Q: Which surface of the target does the binder cover? The target is a 4Fe-4S dicluster domain-containing protein from Intestinimonas butyriciproducens, and the binder is an antibody Fv.
Target sequence: MKYAKTVDPACTELSVCQDCGLCIARCPMDIPIPDMLLIYQRYRSEGESALSTLNTRDFPAYPIDCIECGACSSVCPKQFDPANVIREMAIVRCI
Starting binder, heavy then light chain: VH: QVQLVQSGAEVKKPGESLKISCKGSGYTFTKSAIGWVRQKPGKGLEWVGIIAIMRSKTRYSPSFQGLVTFSADKSSSTAYLQWSSLQASDTAIYYCARWISPFDEEYEDVWGQGTTVTVSS VL: QSVLTQPPSASGTPGQRVTISCSGGSSNSDIDGVNWYQQLPATAPKLLIYNNNKRASGVSDRFSGSKSGTSASLAISGLQSVDEADYFCAAWDPSLRDYLFGGGTKLTVL

The predicted pose of the binder on its target:
């Protein structure tokens, strides 16, 4: 998948995410983007077992609910590409 | 081939209810979202909202919030748009469209043929 | 209700390049990921361009999109009579929490 190859969140340190919530407020589907980025970081370091959090925690929305609007990426002050992260999580876990 | 087929034209009176359908075929319906778009006679396009099918997650345009309801039946691959009380200003063509989603590798939308809804006394 | 701003009409002769502009509404220029749709007479719209400048599957490379500042543009090169249609820009507006279409541009091929 081209997006997974061109997005490398490991190069964009998630420890600098201030959990500012700007992306949450702008997501049309109410996906809690900061929570997803944290899960994704663990997935990259620990493997697919980290994604089991998507099945066990109750979130208002999930990566599979994404409609590809790009609003989260355009508003992120740390210049993450959270839209591509959400896309990859949806594809890998189907949730 | 990927296809969306909508239910037929409707003629209704103000205050009546209506439920129109949009049936998808040729693709995995649950890995998609269905957007609804209105076009009044001689006017441009208006977004009504969207439903992400797998979890039935909805987002309505603020202009339609509380006025319409989306639903879907996964077993029949059919999405629905519903009014509880039609107004004359609801007269329009209503399109359903398969929206871009994480699973859309070709970035190609698919539209239904439209359902004409006429509301008049 | 807010709409994106487009010229109501555009025209050109076969073989020319035509551009159609799209900008934010009166109160909000916070749009990105602009899509462009073609609507032929009496038919459903069809996606031409998504995410500012990417062509949808099966769309001719005569169609291109761009965005500069708060303005987006659709360009049609090598204009053909079959390009005569209405063209709409569209984008998600995070501030309004609404998906906005432009008012549409009727393209005439002379």
């Amino acid at each position: 998948m081209k997006y997974a190859k061109t997005v490398d969140p490991a190069c964009t340190e998630l420890s600098v995410c201030q959990d500012c919530g700007l992306c949450i407020a702008r997501c049309p589907m109410d996906i809690p983007i900061p929570d997803m980025l944290l899960i994704y970081q663990r997935y990259r370091s620990e493997g697919e077992s980290a994604l089991s959090t998507l099945n066990t925690r109750d979130f208002p929305a999930y990566p599979i609910d994404c409609i590809e609007c790009g609003a989260c990426s355009s508003v992120c002050p740390k210049q993450f590409d959270p839209a591509n992260v959400i896309r990859e999580m949806a594809i890998v876990r189907c949730i | 081939q990927v296809q969306l087929v909508q239910s037929g034209a409707e003629v209704k009176k103000p205050g009546e209810s209506l439920k129109i359908s949009c049936k998808g075929s040729g693709y995995t319906f649950t890995k998609s979202a269905i957007g609804w778009v209105r076009q009044k006679p001689g006017k441009g396009l208006e977004w009504v909202g969207i439903i992400a099918i797998m979890r039935s997650k909805t987002r309505y345009s603020p202009s339609f919030q509380g006025l319409v309801t989306f639903s879907a039946d996964k077993s029949s691959s059919t999405a629905y748009l519903q009014w509880s009380s039609l107004q004359a200003s609801d007269t329009a063509i209503y399109y359903c469209a398969r929206w871009i989603s994480p699973f859309d590798e070709e970035y190609e939308d698919v539209w239904g043929q439209g359902t004409t809804v006429t509301v008049s006394s | 209700q807010s709409v994106l701003t487009q010229p109501p009409s555009a025209s050109g002769t076969p073989g020319q390049r035509v551009t159609i502009s799209c900008s934010g509404g009166s109160s909000n220029s916070d749009i990105d990921g602009v899509n462009w749709y073609q609507q032929l007479p009496a038919t459903a719209p069809k996606l031409l361009i998504y995410n500012n400048n990417k062509r949808a599957s099966g769309v001719s490379d005569r169609f291109s999109g761009s965005k500069s500042g708060t303005s987006a543009s659709l360009a049609i090169s090598g204009l053909q009579s079959v390009d005569e249609a209405d063209y709409f820009c569209a984008a998600w507006d995070p501030s309004l929490r609404d998906y906005l279409f432009g008012g549409g541009t009727k393209l005439t091929v002379l």

A: It covers a cysteine-rich loop region and the helices beside it. Loop residues P28, M29 and D30 form one edge, Y62 to C69 the middle, and R87, A90, I91 and C94 a mostly greasy far side. The heavy chain does most of the work: H:K57 and H:R59 pair with the acid D30, H:R55 pairs with D65, and H:F103 lies against I64, A90, I91 and C94. From the light chain, L:R97 also pairs with D30, while L:W92 and L:P94 sit near R26. Binder residues carry the prefix H: or L:, target residues carry none, and numbering runs sequentially along each chain. The structures and the binding outcomes discussed here are all computer predictions; nothing has been measured.

Q: Take the starting design as the baseline. Does the mutant H:A52P/H:R55F/H:T58I/L:Y50R reduce how well the binder holds onto the target?

A: Yes, the predicted hold is greatly reduced, so the baseline stays. In the baseline, H:A52 touches D65, and H:R55 forms a salt bridge with D65 while lying against Y62 and I64. H:T58 and L:Y50 have no steady contact. The mutant's modelled placement is too uncertain to read new contacts from. One plausible factor is that phenylalanine at H:55 has no charge to pair with D65, but four substitutions arrive together and none can be singled out.

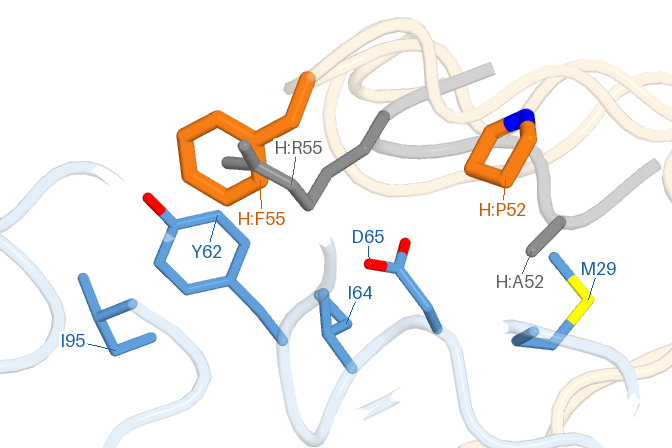
Close-up of H:R55F and H:A52P near target residues M29, Y62, I64, D65 and I95, with old side chains gray, new ones orange and target residues blue. Throughout, dashed lines are the polar contacts of just the one model drawn; the description keeps to bonds found in a majority of the models.

Q: Does L:K54L improve binding, or is it a liability?

A: Neither; it is predicted to be neutral, and the baseline is unchanged. L:K54 is in CDR-L2 and has no steady contact with the target, and neither does the leucine that replaces it. With no contact to lose or gain, little change is to be expected.

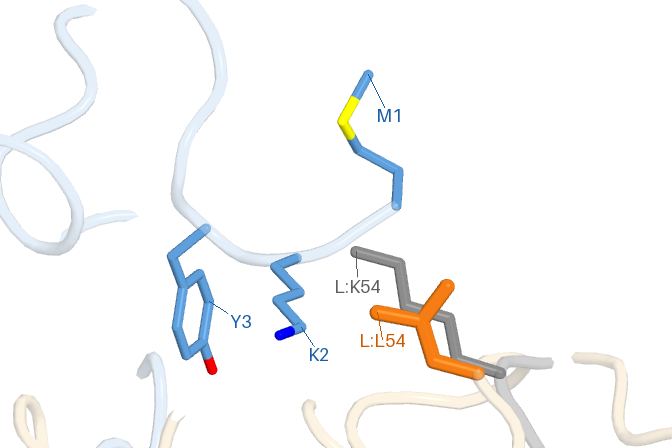
Close-up of L:K54L, with target residues M1, K2 and Y3.

Q: How would you describe the impact of H:P102A/H:F103I/H:Y107Q/L:D32G on binding?

A: Negligible, most likely, by the prediction; the baseline stays. H:P102 lies against C66, E68, R87 and A90. Alanine keeps only R87, but its backbone gains a hydrogen bond to E68. Isoleucine at H:103 keeps I64 and A90 and gives up I91 and C94. H:Y107 loses a glancing touch on R87, and L:G32, like the aspartate before it, only grazes the target. Next to it, the backbone of L:G33 gains a hydrogen bond with the backbone of C69. The gains may offset the losses, though the mutant can't show which substitution costs or helps.

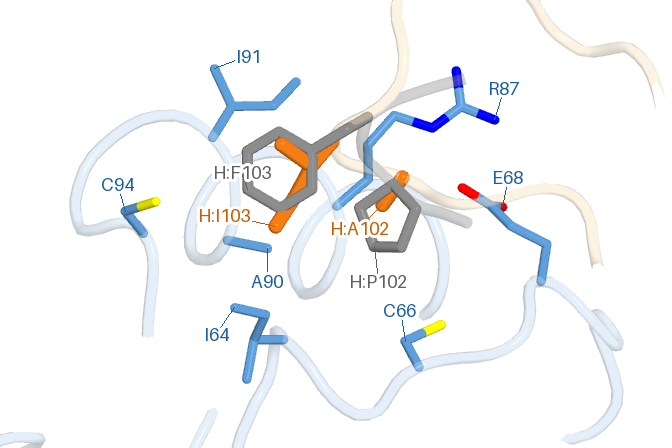
Close-up of H:P102A and H:F103I, with target residues I64, C66, E68, R87, A90, I91 and C94.

Q: Does H:Y107P, on its own, reduce how well the binder holds onto the target?

A: No, the predicted hold is essentially unaffected, and the baseline stays. H:Y107, late in CDR-H3, only brushes R87, and proline loses even that. So slight a contact probably contributes little here.

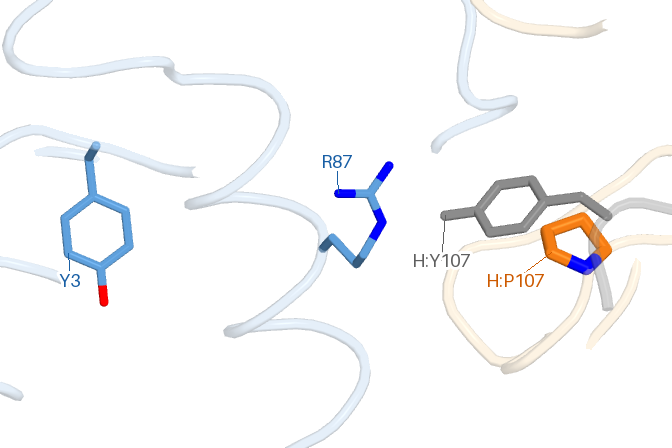
Close-up of H:Y107P, with target residues Y3 and R87.

Q: Does H:A33H improve binding, or is it a liability?

A: It is predicted to improve binding, and this mutant becomes the new baseline. H:A33, in CDR-H1, merely grazes I67. Histidine there lies against D65 and I67, and its side chain hydrogen-bonds to the backbone of C66. There is a cost: H:R55 lets go of D65, losing its salt bridge, and H:F103 loses A90. A likely reason for the net gain is that histidine is larger than alanine and has polar atoms that can hydrogen-bond.

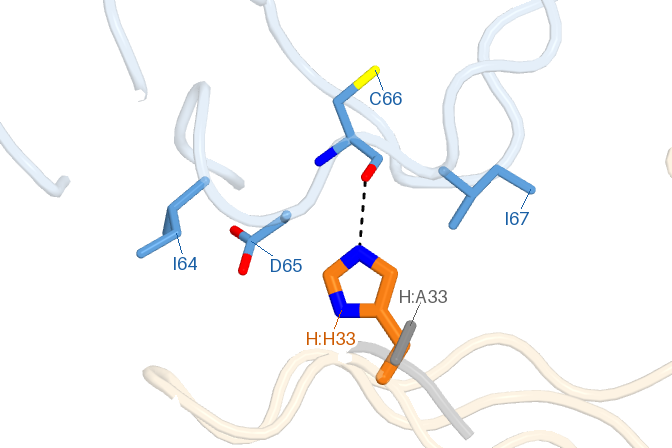
Close-up of H:A33H, with target residues I64, D65, C66 and I67.

Q: With H:H33 now in the baseline, how would you describe the impact of H:P102Y?

A: Negative, most likely, according to the model; the baseline stays. H:P102 lies against C66, R87 and A90, and its backbone hydrogen-bonds to R87. Tyrosine contacts K2, Y3, E68 and R87 instead, so C66, A90 and the backbone bond are lost. H:I50 also loses M29, though H:R55 touches D65 again. Tyrosine is probably too bulky to sit where the compact proline did.

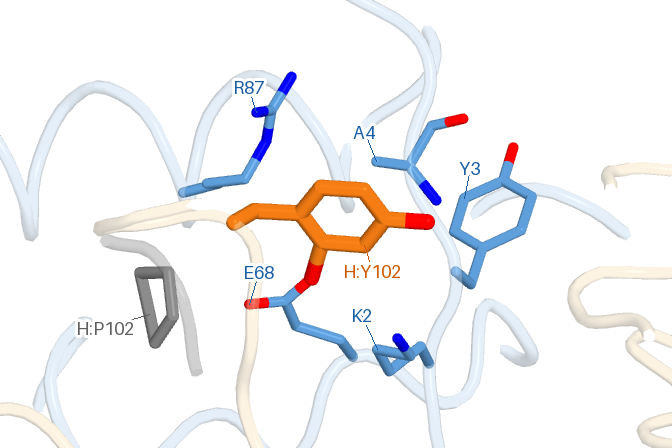
Close-up of H:P102Y, with the old binder laid onto the new pose and target residues K2, Y3, A4, E68 and R87.

Q: Does H:S101G reduce how well the binder holds onto the target?

A: No, the hold is predicted to be about the same, so the baseline doesn't change. Serine and glycine at H:101 both just skim C66 and E68. Nearby, H:P102 gains I64, H:F103 regains A90 and H:E105 forms a salt bridge with R87. Those look favorable, yet the prediction doesn't improve, and the contacts don't explain why.

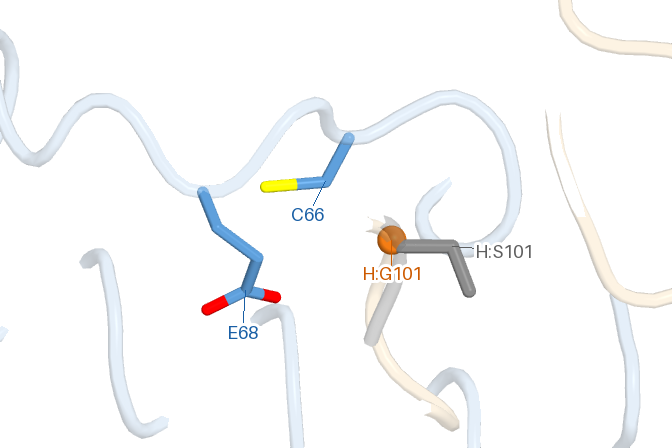
Close-up of H:S101G, with target residues C66 and E68.

Q: Does the mutant H:H33A/H:S101G/H:P102V/L:R97K improve binding, or is it a liability?

A: It is a predicted liability, and the baseline stays. Alanine at H:33 gives up D65 and the bond to the backbone of C66, leaving a faint touch on I67. L:K97 loses the salt bridge with D30 and only grazes A25. Valine at H:102 keeps the proline's contacts and adds E68, and H:G101 still just skims the surface. H:R55 recovers its salt bridge with D65, but H:I100 loses E68. Undoing the histidine's contacts may explain part of the drop, though the loss at L:97 comes with it.

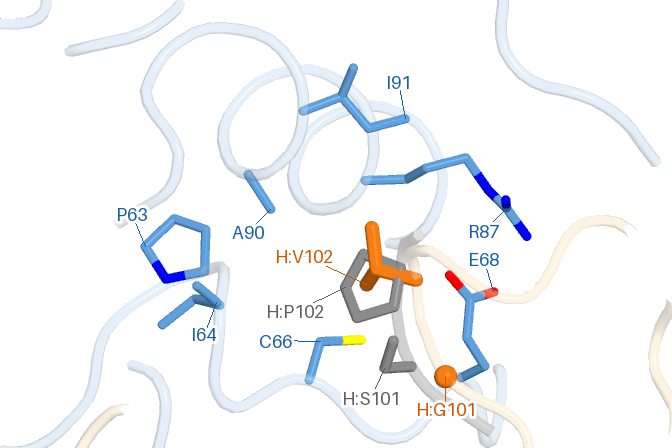
Close-up of H:P102V and H:S101G, with target residues P63, I64, C66, E68, R87, A90 and I91.

Q: How would you describe the impact of L:S95A on binding?

A: Negligible, most likely, as modelled; the baseline stays. L:S95 is in CDR-L3 but has no steady contact with the target, and alanine has none either. L:D32 gains a hydrogen bond to S74, with no visible effect on the predicted outcome.

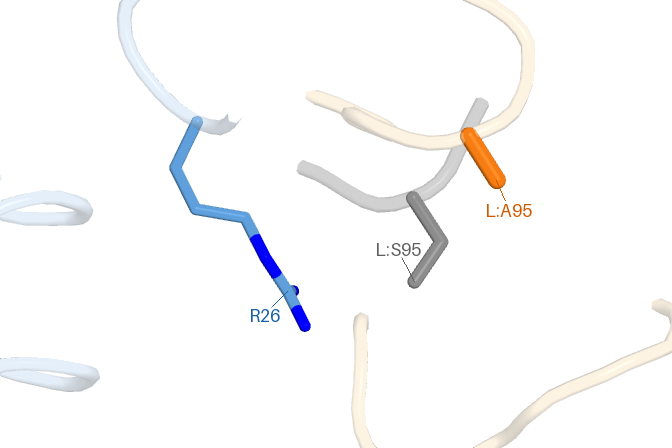
Close-up of L:S95A, with target residue R26.

Q: Does the mutant H:M54W/H:I100E/H:P102R/L:P94E reduce how well the binder holds onto the target?

A: Yes, the predicted hold is greatly reduced, and the baseline stays. All four positions touch the target in the baseline: H:M54 meets I64, H:I100 meets E68, H:P102 meets C66, R87 and A90, and L:P94 meets R26. The mutant has no placement reliable enough to show what replaces them. Glutamate at H:100 would bring a negative charge towards the acid E68, which may contribute, but the four effects can't be separated.

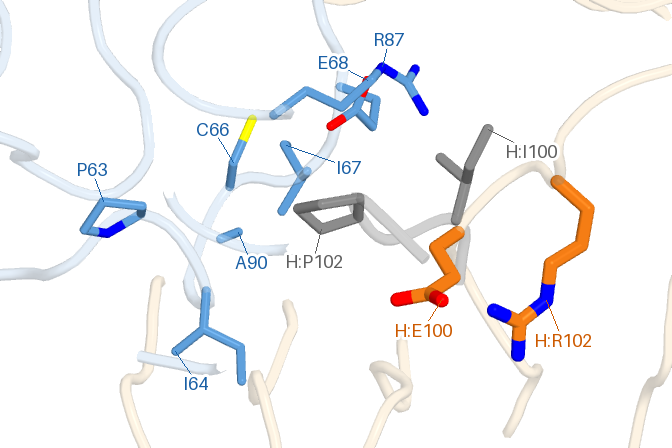
Close-up of H:P102R and H:I100E, with the mutant laid onto the earlier design's pose and target residues P63, I64, C66, I67, E68, R87 and A90.

Q: Does the mutant H:R55T/H:K57T/H:R59K/L:R97P improve binding, or is it a liability?

A: It is a severe liability, by prediction, and the baseline stays. H:R55 gives up Y62, I64 and I95, and H:K57 gives up its salt bridge with D30, its bond to the backbone of P60, and M29 and A61. The two threonines hydrogen-bond to D65 instead. H:K59 keeps a salt bridge with D30 but loses the bond to the backbone of P28, and L:P97 touches nothing steadily. A likely factor is that D30 loses two of its three positively charged partners, although the shares can't be divided.

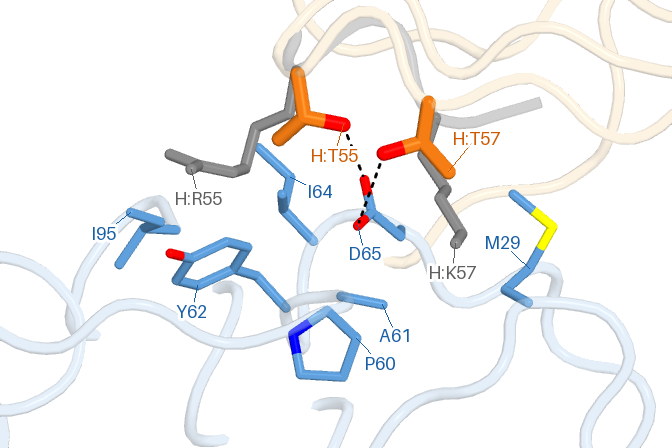
Close-up of H:K57T and H:R55T, with target residues M29, P60, A61, Y62, I64, D65 and I95.

Q: How would you describe the impact of H:R55N/H:K57M/H:S101A/H:F103L?

A: Strongly negative, most likely, on the model's evidence; the baseline stays. In the baseline H:R55 lies against Y62, I64 and I95, H:K57 pairs with D30, and H:F103 covers I64, I91 and C94, while H:S101 barely makes contact. The mutant's placement is too uncertain to trust. Methionine at H:57 can't form a salt bridge with D30, which may matter, but the group hides each substitution's share.

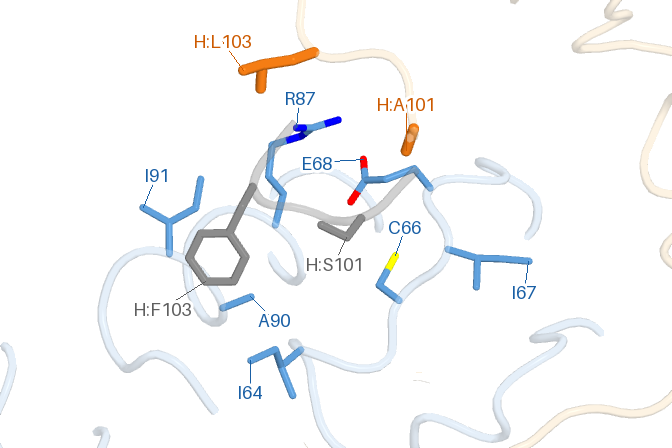
Close-up of H:F103L and H:S101A, with the mutant laid onto the earlier design's pose and target residues I64, C66, I67, E68, R87, A90 and I91.

Q: Does the mutant H:T58Y/H:W99R/H:F103N/H:D104I reduce how well the binder holds onto the target?

A: Yes, by a wide margin in the prediction, and the baseline stays. H:W99 lies against I67, and arginine loses that contact. Asparagine at H:103 keeps I64 but not I91 or C94. H:58 has no steady contact before or after, and H:104 grazes R87 both ways. H:I50, H:A52 and H:I100 also lose their contacts, which a regained salt bridge between H:R55 and D65 doesn't offset. Replacing two aromatic side chains with polar ones probably suits this greasy surface poorly.

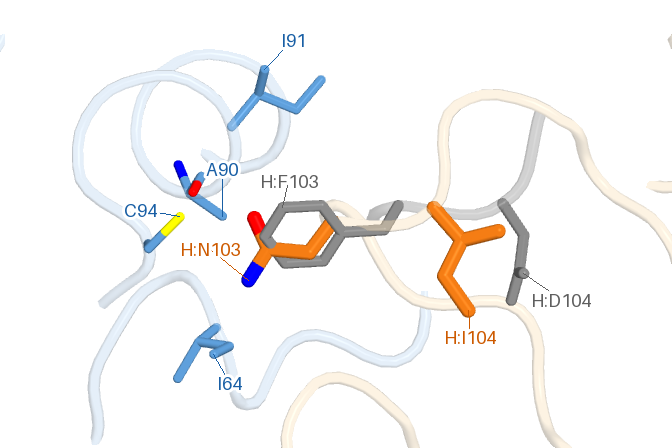
Close-up of H:F103N and H:D104I, with target residues I64, A90, I91 and C94.

Q: Does L:R97D improve binding, or is it a liability?

A: It is a liability, as predicted, and the baseline stays. L:R97, in CDR-L3, forms a salt bridge with D30. Aspartate has no steady contact, and H:F103 regaining A90 doesn't make up for it. The likely reason is charge: an acid facing D30 would be repelled rather than attracted. Here the substitution stands alone, so the drop belongs to it.

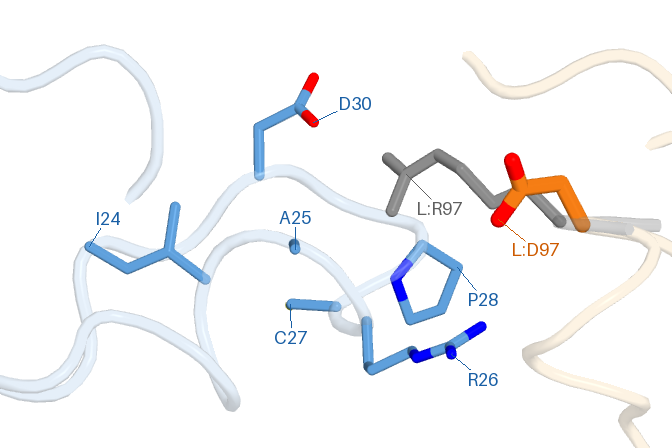
Close-up of L:R97D, with target residues I24, A25, R26, C27, P28 and D30.

Q: How would you describe the impact of H:S56G/H:S101G/H:P102V/L:R97K?

A: Negative, most likely, in the model's estimate; the baseline stays. L:K97 hydrogen-bonds to the backbone of A25 and no longer pairs with D30. Valine at H:102 gains E68 but loses the backbone bond to R87. H:G101 still only skims the target, and H:S56 has no steady contact before or after its change. H:Y107 newly bonds to R87, and H:F103 regains A90. Losing the charge pairing with D30 may outweigh these gains, but the valine could share the blame.

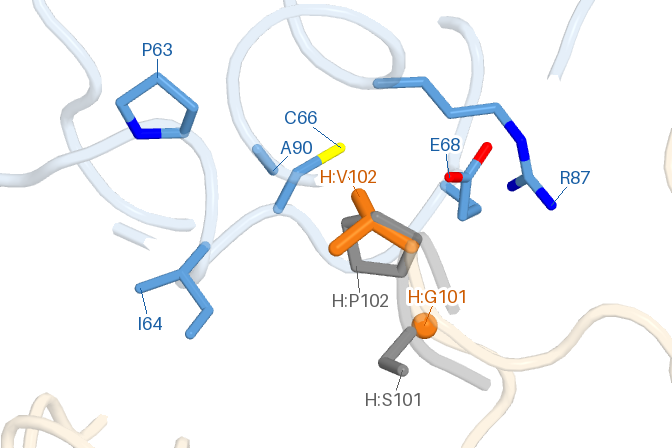
Close-up of H:P102V and H:S101G, with target residues P63, I64, C66, E68, R87 and A90.

Q: Does the mutant H:T58I/H:S101G/H:E108R/H:D109L reduce how well the binder holds onto the target?

A: No, the hold is predicted to become firmer, and this mutant is the new baseline. None of the four positions has a steady contact before or after; H:G101 just grazes C66, E68 and R87. The changes appear elsewhere: H:K31 reaches C94, H:R55 hydrogen-bonds to Y62, and H:P102 touches I64. These may help, but how the substitutions bring them about isn't clear from the contacts, and no single one can take the credit.

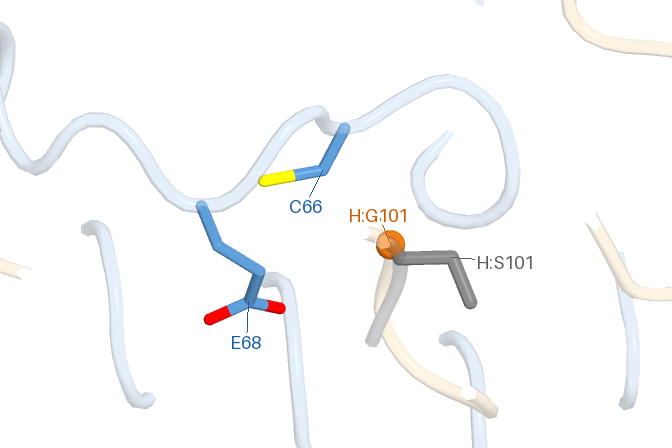
Close-up of H:S101G, with target residues C66 and E68.

Q: On that baseline, does the mutant H:I100W/H:G101D/H:P102I/L:D32G improve binding, or is it a liability?

A: It is a predicted liability, and the baseline stays. L:D32 now forms a salt bridge with R26, hydrogen-bonds to S74 and lies against A71; glycine leaves only glancing touches. Isoleucine at H:102 keeps A90 and gains I91, but loses I64, C66 and the backbone bond to R87. Tryptophan at H:100 still meets E68, and H:D101 loses its faint touches. H:R55 regains its salt bridge with D65 but drops its bond to Y62. Glycine has no side chain to pair with R26, a plausible part of the loss, though not an isolated one.

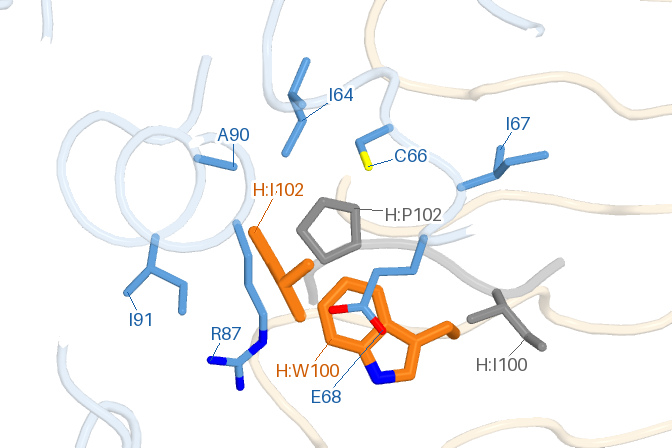
Close-up of H:P102I and H:I100W, with target residues I64, C66, I67, E68, R87, A90 and I91.

Q: Which design stands best overall, and how does it compare with the start?

A: The best is the baseline carrying H:A33H/H:T58I/H:S101G/H:E108R/H:D109L. It is predicted to bind far better than the start, with moderate confidence in its modelled interface.
Best design, heavy then light chain: VH: QVQLVQSGAEVKKPGESLKISCKGSGYTFTKSHIGWVRQKPGKGLEWVGIIAIMRSKIRYSPSFQGLVTFSADKSSSTAYLQWSSLQASDTAIYYCARWIGPFDEEYRLVWGQGTTVTVSS VL: QSVLTQPPSASGTPGQRVTISCSGGSSNSDIDGVNWYQQLPATAPKLLIYNNNKRASGVSDRFSGSKSGTSASLAISGLQSVDEADYFCAAWDPSLRDYLFGGGTKLTVL

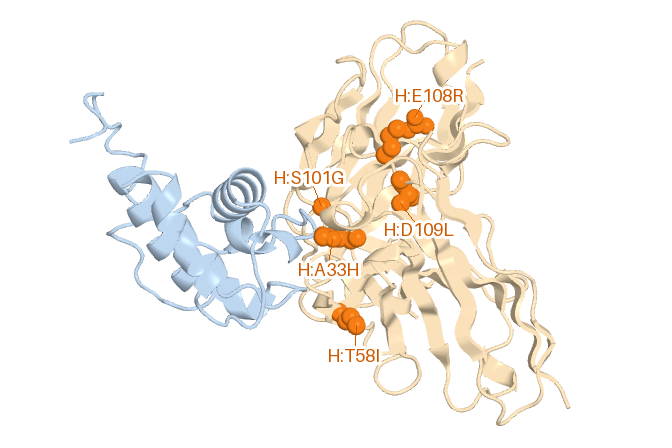
The whole final complex, with the target pale blue, the binder pale orange and the side chains that differ from the start shown as orange spheres.

Q: What, then, does this target want from a binder?

A: The predictions favor positive charge around D30, from H:K57, H:R59 and L:R97. Aspartate at L:97 is unfavorable alone, and lysine there loses the pairing in two weaker mutants, so charge without the right reach may not be enough. At H:33 they favor histidine, which meets D65, C66 and I67.

Against I64, A90, I91 and C94, an aromatic residue at H:103 looks like the safe choice. Isoleucine is tolerated in one group, while leucine and asparagine appear only in much weaker ones. H:W99 likewise seems worth keeping against I67. H:102 favors compact proline: tyrosine is worse alone, and valine, isoleucine and arginine appear only in weaker groups, though alanine passes in a neutral one.

H:R55 is best left as arginine, since every group that replaces it fares far worse, and an acid at H:100, near E68, is best avoided. An acid at L:32 can pair with R26, but its value is less certain. Positions with little or no contact, such as L:54, L:95 and H:107, tolerate the single changes tried. Even so, the gain from the group at H:58, H:101, H:108 and H:109 shows that residues without steady contacts can still matter in the predictions, for reasons the contacts only partly reveal.